# Fitting a nanobody to a MerR-type protein from Bilophila

How does a binder cover greasy side chains when charged ones lie right beside them? That is the problem posed by this site on an HTH merR-type domain-containing protein from Bilophila, where aliphatic and aromatic residues mingle with glutamates and arginines across helices and loops. The binder is a 123-residue nanobody with three binding loops, CDR1 to CDR3. All structures and binding outcomes here are computed estimates, and none has been measured.

Target sequence: MNARTYRGYTLSEAQSELQVWKAAKRYAAVGKSYTVGTRSLTRYDLGEINREIAFFSDIVDTLGGASRGPVRVQGVVIR

Starting nanobody: QVQLVESGGGLVQAGGSLRLSCAASESIDDFINVGWFRQAPGPEREFVATIVIVFGLTYYRNSVKGRFTISRDNAKNTVYLQMNNMKPEDTAVYYCAASLDLRFLKAEYYDYWGQGTQVTVSS

In silico complex, binder last:
């Protein structure tokens, strides 16, 4: 098992991906279909977004949780 | 046909600066991610930086944070990588890449690639 990575990501990498997927969820939660040029961000449904959030949240908790113990507040605040 | 053309590479002394440009044949707003990878001799292409276009968010490889800045020109189909305080380990071929994927950390997520521009940092 590689030190400082879990499932192929470092803590910093997983935090970065998680931020993007949470941004996607905020846009989806307000019911917007977002256009990228001539394309719609609706390529990802809410279920896929939530699965990616769960995936990267697990990595962040795993790599970052050793110093905090079983406290859920910081993970919940990230949203 | 999407084409990406890099420019601005060259030789720079350690501690110096270069600005790379990536000109796209389509509007930058047609992509989810536009970013930069680099490849030193031997290793795989490694992530350097990206703009998540739809959200205006920027992300950087840890080793370049604080030294490199990715930006876009609102009036042009161009993305820039400003590289300051350059180090010999920044020596690589730099590639512009664009994708229709929210995932951005691996080269496999990018569908469009430039030909690359050589950056060499002398000590």
């Amino acid at each position: 098992m590689n030190a400082r990575t879990y499932r192929g990501y470092t803590l910093s990498e997983a935090q970065s991906e998680l931020q993007v997927w949470k941004a996607a969820k905020r846009y989806a939660a307000v019911g917007k279909s977002y256009t990228v040029g001539t394309r719609s961000l609706t390529r990802y449904d809410l279920g896929e977004i939530n699965r990616e959030i769960a995936f990267f949240s697990d990595i962040v908790d795993t790599l970052g949780g050793a110093s905090r113990g079983p406290v859920r507040v910081q993970g919940v605040v990230i949203r | 046909q999407v084409q990406l053309v890099e420019s601005g590479g060259g030789l720079v002394q350690a501690g110096g600066s270069l600005r790379l440009s990536c000109a796209a044949s389509e509007s930058i707003d047609d992509f989810i991610n536009v970013g930069w990878f680099r490849q030193a001799p031997g290793p795989e292409r490694e992530f350097v930086a990206t703009i998540v276009i739809v959200f205006g968010l920027t992300y950087y490889r840890n080793s370049v944070k604080g030294r490199f800045t990715i930006s876009r020109d609102n009036a042009k189909n161009t993305v820039y990588l400003q590289m300051n305080n350059m180090k010999p380990e920044d020596t690589a071929v730099y590639y512009c890449a664009a994708s229709l994927d929210l995932r951005f950390l691996k080269a496999e997520y990018y569908d469009y690639w430039g030909q690359g521009t050589q950056v060499t940092v002398s000590s």

Residues are numbered sequentially along each chain, not by an antibody scheme. Every swap is in the binder, and each mutant is compared with the working design, the best one so far.

## CDR1 and CDR3

Does leucine in place of Ile32 (CDR1), with tryptophan in place of Lys106 (CDR3), weaken binding?

Result: No, the predicted interaction tightens, and both swaps are kept. Ile32 only grazes the target's Leu41, whereas leucine, branching farther from the backbone, rests against its Ser40 and Leu41. Trp106, like the lysine, makes only glancing contact, and binder Leu105 loses its packing on target Glu17. Better fit at 32 is a plausible cause, though neither swap is tested alone.

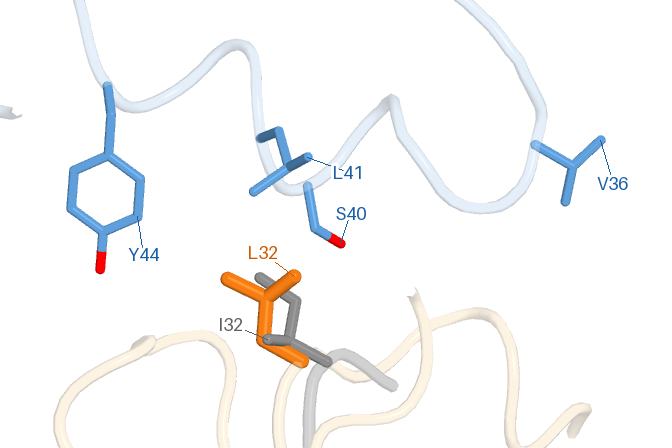
Leucine in place of Ile32 near target Ser40 and Leu41, with the old side chain gray, the new one orange and target residues blue. Here and below, any dashes link polar atoms that lie close in one sampled model; the description keeps to bonds found in a majority of the models.

How should tyrosine in place of Asp29 (CDR1), with serine in place of Asp101 (CDR3), be classed?

Result: Affinity-enhancing in the prediction, so both carry forward. Asp29 hardly reaches the target's Val36 and Gly37, while the tyrosine ring lies on Val36, probably a better partner for that nonpolar side chain. Position 101 brushes target Tyr44 before and after. Binder Arg103 also gains packing on the target's Phe55.

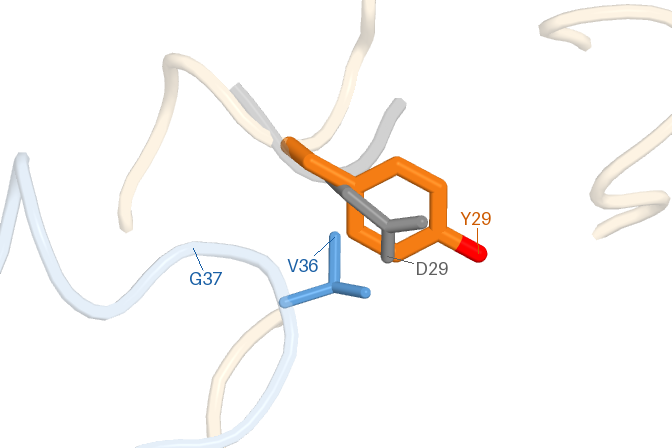
Tyrosine in place of Asp29, with target Val36 and Gly37.

True or false: tyrosine in place of Leu102 and lysine in place of Arg103, both in CDR3, would boost affinity.

Result: False; predicted affinity falls steeply, and the pair is dropped. Leu102 sits among the target's Val20, Trp21, Leu41 and Tyr44, and its backbone hydrogen-bonds to Tyr44. Arg103 lies against target Glu17, Trp21, Phe55 and Phe56 and forms a salt bridge with Glu52. The mutant has no reliable pose. Tyrosine may crowd the pocket, and lysine lacks arginine's flat guanidinium group, which suits aromatic neighbours.

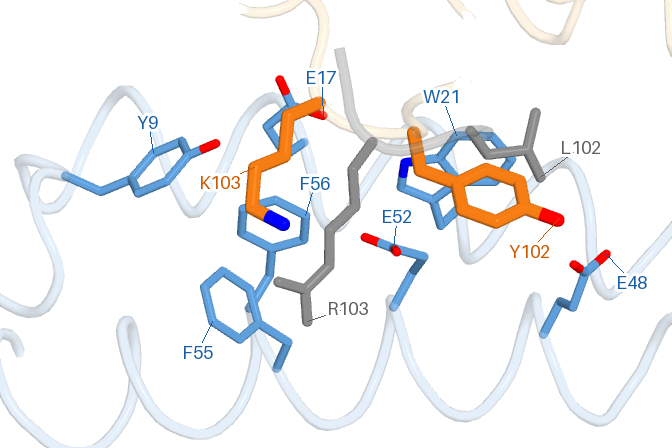
Tyrosine in place of Leu102 and lysine in place of Arg103, with target residues including Trp21, Glu52 and Phe55.

## CDR1 and CDR2

Is the version with methionine in place of Val34 (CDR1) and leucine in place of Ile53 (CDR2) a better binder?

Result: No, the two are predicted to be on par, and the working design stands. Neither old residue touches the target steadily, nor does Met34. Leu53 reaches the target's Val36, and binder Tyr29 and Leu32 add contacts at target Thr35 and Gly37. Binder Leu100, however, loses its backbone hydrogen bond to target Arg43, which may offset these gains.

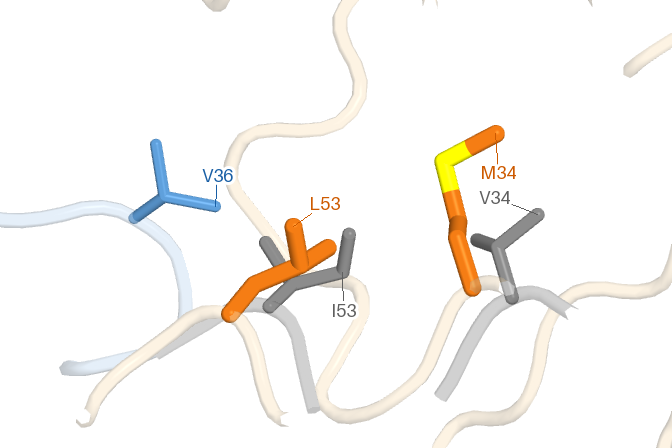
Leucine in place of Ile53 and methionine in place of Val34, with target Val36.

Is threonine in place of Asp30 (CDR1), with arginine in place of Phe55 (CDR2), bad news?

Result: Yes, modelled binding suffers badly, and neither swap stays. Asp30 makes a backbone hydrogen bond to the target's Ser40, and the binder's Phe55 covers target Ala23, Ala24, Tyr27 and Leu41. No convincing complex emerges for the mutant. Putting a charge on that hydrophobic patch is probably costly, although threonine may share the blame.

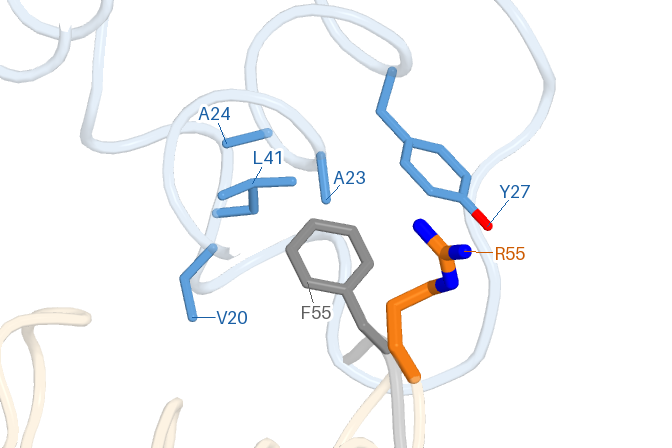
Arginine in place of binder Phe55, laid onto the earlier design's pose, near target Ala23, Ala24, Tyr27 and Leu41.

## Around the target's Val20, Trp21 and Leu41

Is isoleucine in place of Leu32 (CDR1), with tyrosine in place of Phe104 (CDR3), expected to increase affinity?

Result: No, a decrease is expected, so the mutant is set aside. Ile32 keeps the target's Ser40 and Tyr44 but lets go of Leu41. Tyr104 keeps phenylalanine's contacts with target Ser16 and Glu17, backbone hydrogen bond included, but leaves Val20. Each swap thus sheds a hydrophobic partner, a likely cost. Hydrogen bonds from binder Asp30 to target Ser40 and binder Tyr59 to target Gln19 also vanish.

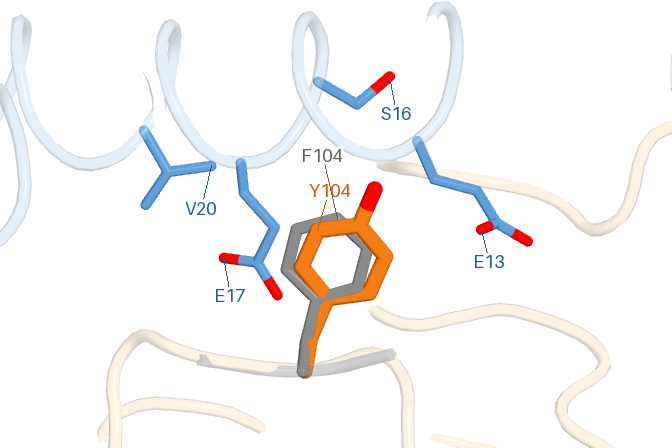
Tyrosine in place of Phe104, with target Glu13, Ser16, Glu17 and Val20.

Does isoleucine in place of Leu32, with tryptophan in place of Val54 (CDR2), weaken the interaction?

Result: Yes, predicted binding is much weaker, and the pair is discarded. Val54 rests on the target's Thr38; tryptophan instead engages its Tyr34 and Leu41. Ile32 trades target Ser40, Leu41 and Tyr44 for Arg43. Binder Asp30, Val52 and Phe55 lose their holds on target Ser40, Val20 and Leu41, respectively, suggesting that the new contacts come at the price of displaced loops.

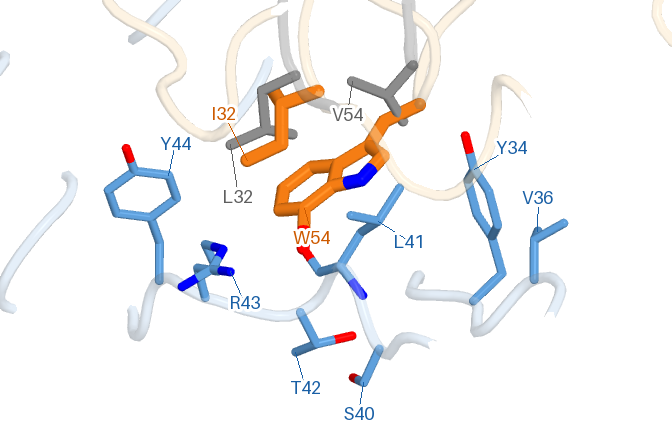
Tryptophan in place of Val54 and isoleucine in place of Leu32, with target residues including Tyr34, Leu41 and Arg43.

Which category fits isoleucine in place of Leu32 together with glycine in place of Arg103 (CDR3)?

Result: Strongly affinity-reducing, as computed; neither is retained. With no side chain, Gly103 merely skims the target's Glu17 and Trp21, giving up the aromatic packing and the Glu52 salt bridge. Ile32 holds only target Ser40, and binder Val52 and Trp106 also lose contacts. The drop exceeds that of the Ile32 and Tyr104 mutant, which hints that arginine matters.

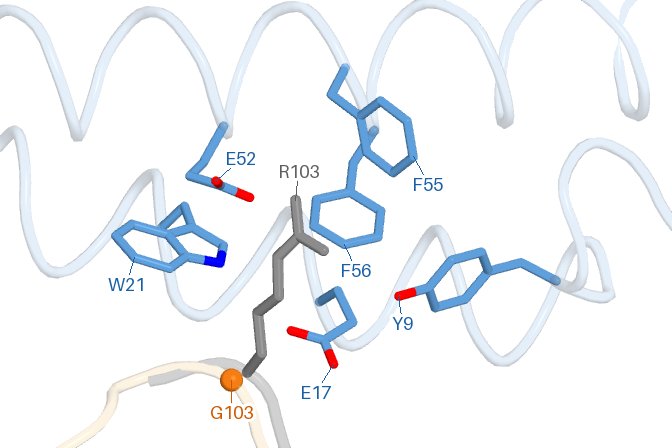
Glycine in place of Arg103, with target residues including Trp21, Glu52, Phe55 and Phe56.

## Along CDR3

True or false: aspartate in place of Leu102, with lysine in place of Arg103, would raise affinity.

Result: False; modelled affinity drops sharply, and the working design is unchanged. The mutant cannot be placed with confidence. Aspartate would bring a charge among the target's Val20, Trp21 and Leu41, where leucine fits. Since Lys103 also accompanied Tyr102, the effects of the two positions cannot be separated.

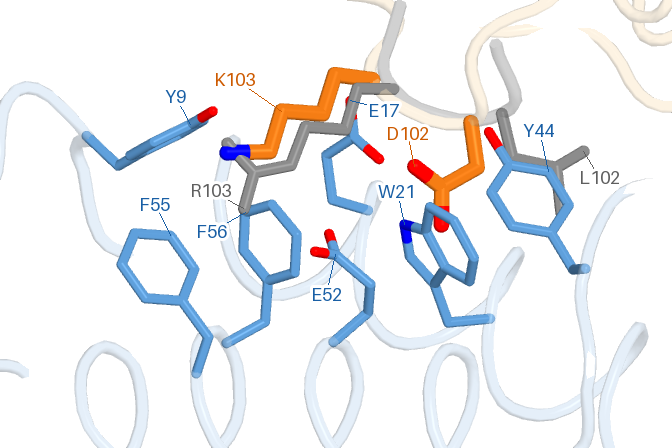
Aspartate in place of Leu102 and lysine in place of Arg103, laid onto the earlier design's pose, near target Trp21, Tyr44 and Glu52.

Do glutamate in place of Leu100 and serine in place of Leu105 make a better binder?

Result: Yes, a better one is predicted, and it becomes the working design. Ser105 keeps leucine's contacts with the target's Tyr9 and Glu13 and adds backbone and side-chain hydrogen bonds to its Glu17. A small hydroxyl donor plausibly suits this acidic patch. Glu100 retains the backbone bond to target Arg43 but loses the packing, and shows no salt bridge. Binder Arg103 stops packing on Glu17.

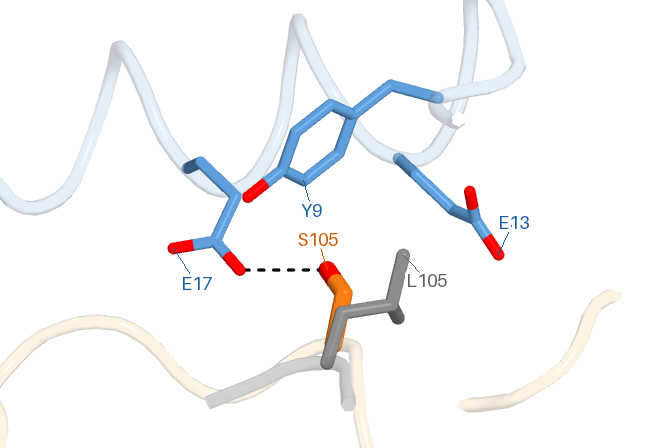
Serine in place of Leu105, with target Tyr9, Glu13 and Glu17.

Is isoleucine in place of Leu102, with tyrosine in place of Arg103, bad for binding?

Result: Yes, predicted binding suffers severely, so both are left behind. No dependable pose is found. Isoleucine is as greasy as leucine but may fit differently against the target's Val20, Trp21 and Tyr44. Tyrosine offers a ring to the target's aromatic cluster but cannot replace the salt bridge to its Glu52.

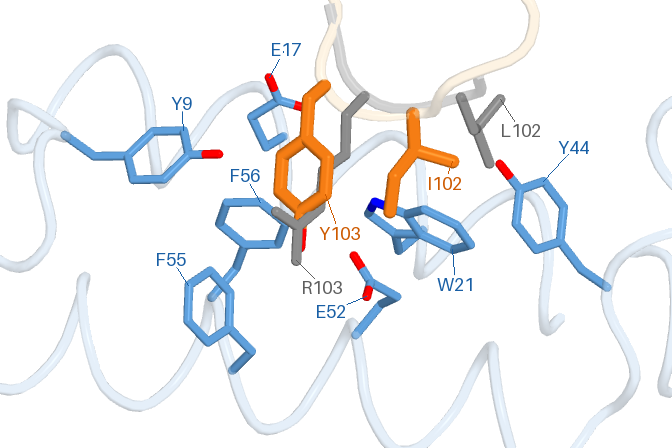
Isoleucine in place of Leu102 and tyrosine in place of Arg103, laid onto the earlier design's pose, near target Trp21, Tyr44 and Glu52.

Should leucine in place of Tyr59 (CDR2), with leucine in place of Ser105, increase affinity?

Result: No, a decrease is expected, and the mutant is passed over. Tyr59 lies on the target's Ser16 and Val20, which the shorter leucine scarcely reaches. Leu105 still meets target Tyr9 and Glu13 but forfeits both hydrogen bonds to Glu17. New packing by binder Leu57 on Val20 and binder Arg103 on Glu17 apparently does not compensate.

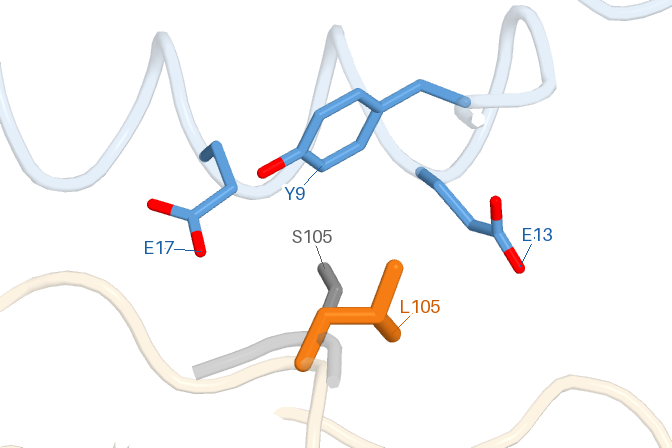
Leucine in place of Ser105, with target Tyr9, Glu13 and Glu17.

## The target loop around Val36

Does threonine in place of Tyr29 (CDR1), with tyrosine in place of Val54 (CDR2), weaken the interaction?

Result: No, the predicted interaction is essentially unaffected, and the working design stays. Thr29 keeps the target's Gly37 but loses Val36; Tyr54 keeps its Leu41 but loses Gly37 and Thr38. Binder Asp30 shifts its backbone bond from target Ser40 to Arg39, and binder Leu32 leaves Ser40. The contacts do not explain why these losses cost so little.

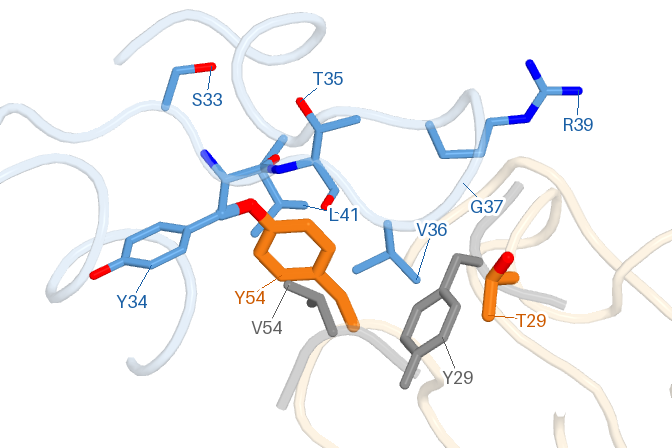
Tyrosine in place of Val54 and threonine in place of Tyr29, with target residues including Val36, Gly37 and Leu41.

How do methionine in place of Val34 and leucine in place of Ile53 rate now that the binder carries Glu100 and Ser105?

Result: Affinity-enhancing, by prediction, and both are adopted. Leu53 again reaches the target's Val36, which isoleucine does not, while position 34 has no steady contact. Binder Tyr29 gains packing on target Thr35 and exchanges packing on Gly37 for a backbone-to-backbone hydrogen bond. Binder Leu32 gains Gly37, and binder Val54 loses target Thr38. This time no loss of the bond to target Arg43 appears, which may explain the different outcome.

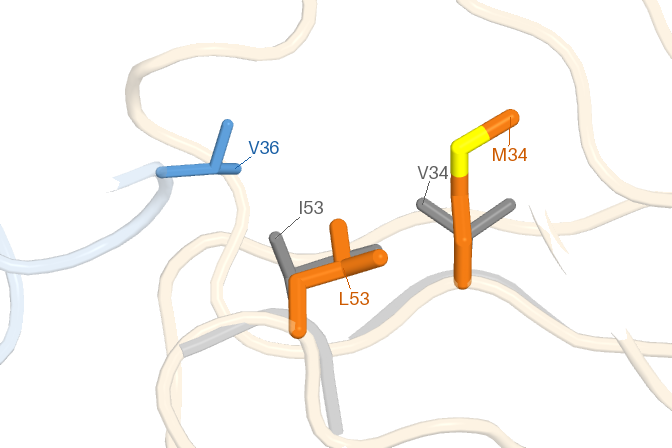
Leucine in place of Ile53 and methionine in place of Val34, beside target Val36.

## The helix face around the target's Glu17

True or false: proline in place of Leu53 (CDR2), with aspartate in place of Phe104 (CDR3), would boost affinity.

Result: False; computed affinity plunges, and the swaps are not kept. The mutant's placement is uncertain. Proline could distort CDR2 and forfeit leucine's contact with the target's Val36. Aspartate would remove the ring covering target Ser16, Glu17 and Val20 and set a negative charge beside that glutamate.

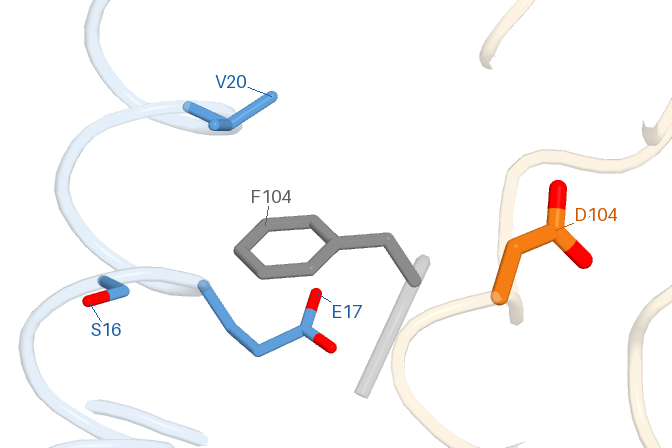
Aspartate in place of Phe104, laid onto the earlier design's pose, with target Ser16, Glu17 and Val20.

Is the version with lysine in place of Phe104 and methionine in place of Tyr109, both in CDR3, the better binder?

Result: No, it is predicted to be far poorer, with no trustworthy pose, and is dropped. Methionine cannot reproduce Tyr109's hydrogen bond to the target's Tyr9. Lysine complements the charge of target Glu17, yet this mutant fares badly too, suggesting that position 104 depends more on packing over target Val20 than on charge.

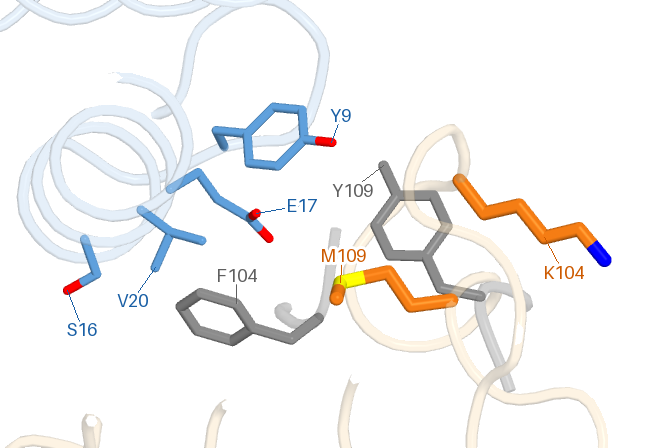
Lysine in place of Phe104 and methionine in place of Tyr109, laid onto the earlier design's pose, with target Tyr9, Ser16, Glu17 and Val20.

## What this target wants

The best design overall carries Tyr29, Leu32, Met34, Leu53, Glu100, Ser101, Ser105 and Trp106. It is predicted to bind far better than the start, with a confidently modelled interface.

Final nanobody: QVQLVESGGGLVQAGGSLRLSCAASESIYDFLNMGWFRQAPGPEREFVATIVLVFGLTYYRNSVKGRFTISRDNAKNTVYLQMNNMKPEDTAVYYCAASESLRFSWAEYYDYWGQGTQVTVSS

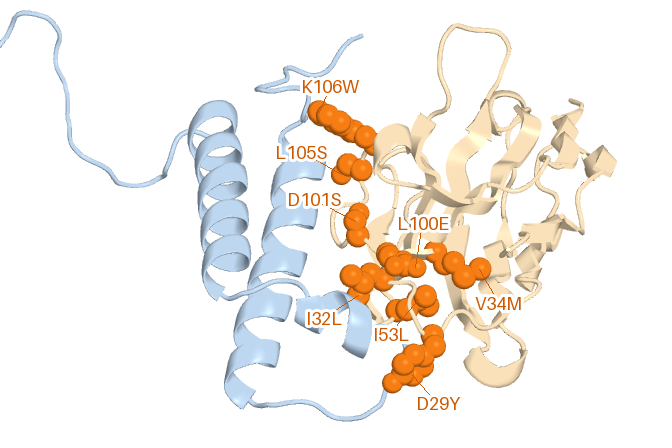
The whole final complex, target pale blue and binder pale orange, with side chains that differ from the start as orange spheres.

The predictions favor a hydrophobic centre: binder Leu102 among target Val20, Trp21, Leu41 and Tyr44, binder Phe104 over target Val20, and binder Phe55 on target Ala23, Ala24 and Tyr27. Beside it they favor arginine at 103, which both packs on the target's aromatic rings and pairs with its Glu52.

Around that centre, they favor leucines at 32 and 53 to reach target Leu41 and Val36, a small hydrogen-bond donor at 105 for target Glu17, and tyrosines at 59 and 109 to bond with target Gln19 and Tyr9. Positions 29 and 54 appear more tolerant.

They argue against charges at binder positions 55, 102 and 104, any of the tested replacements for Arg103, and a return to isoleucine at 32. Because every swap came paired with another, these preferences remain inferences, and a pair that looks neutral in one design can help in another.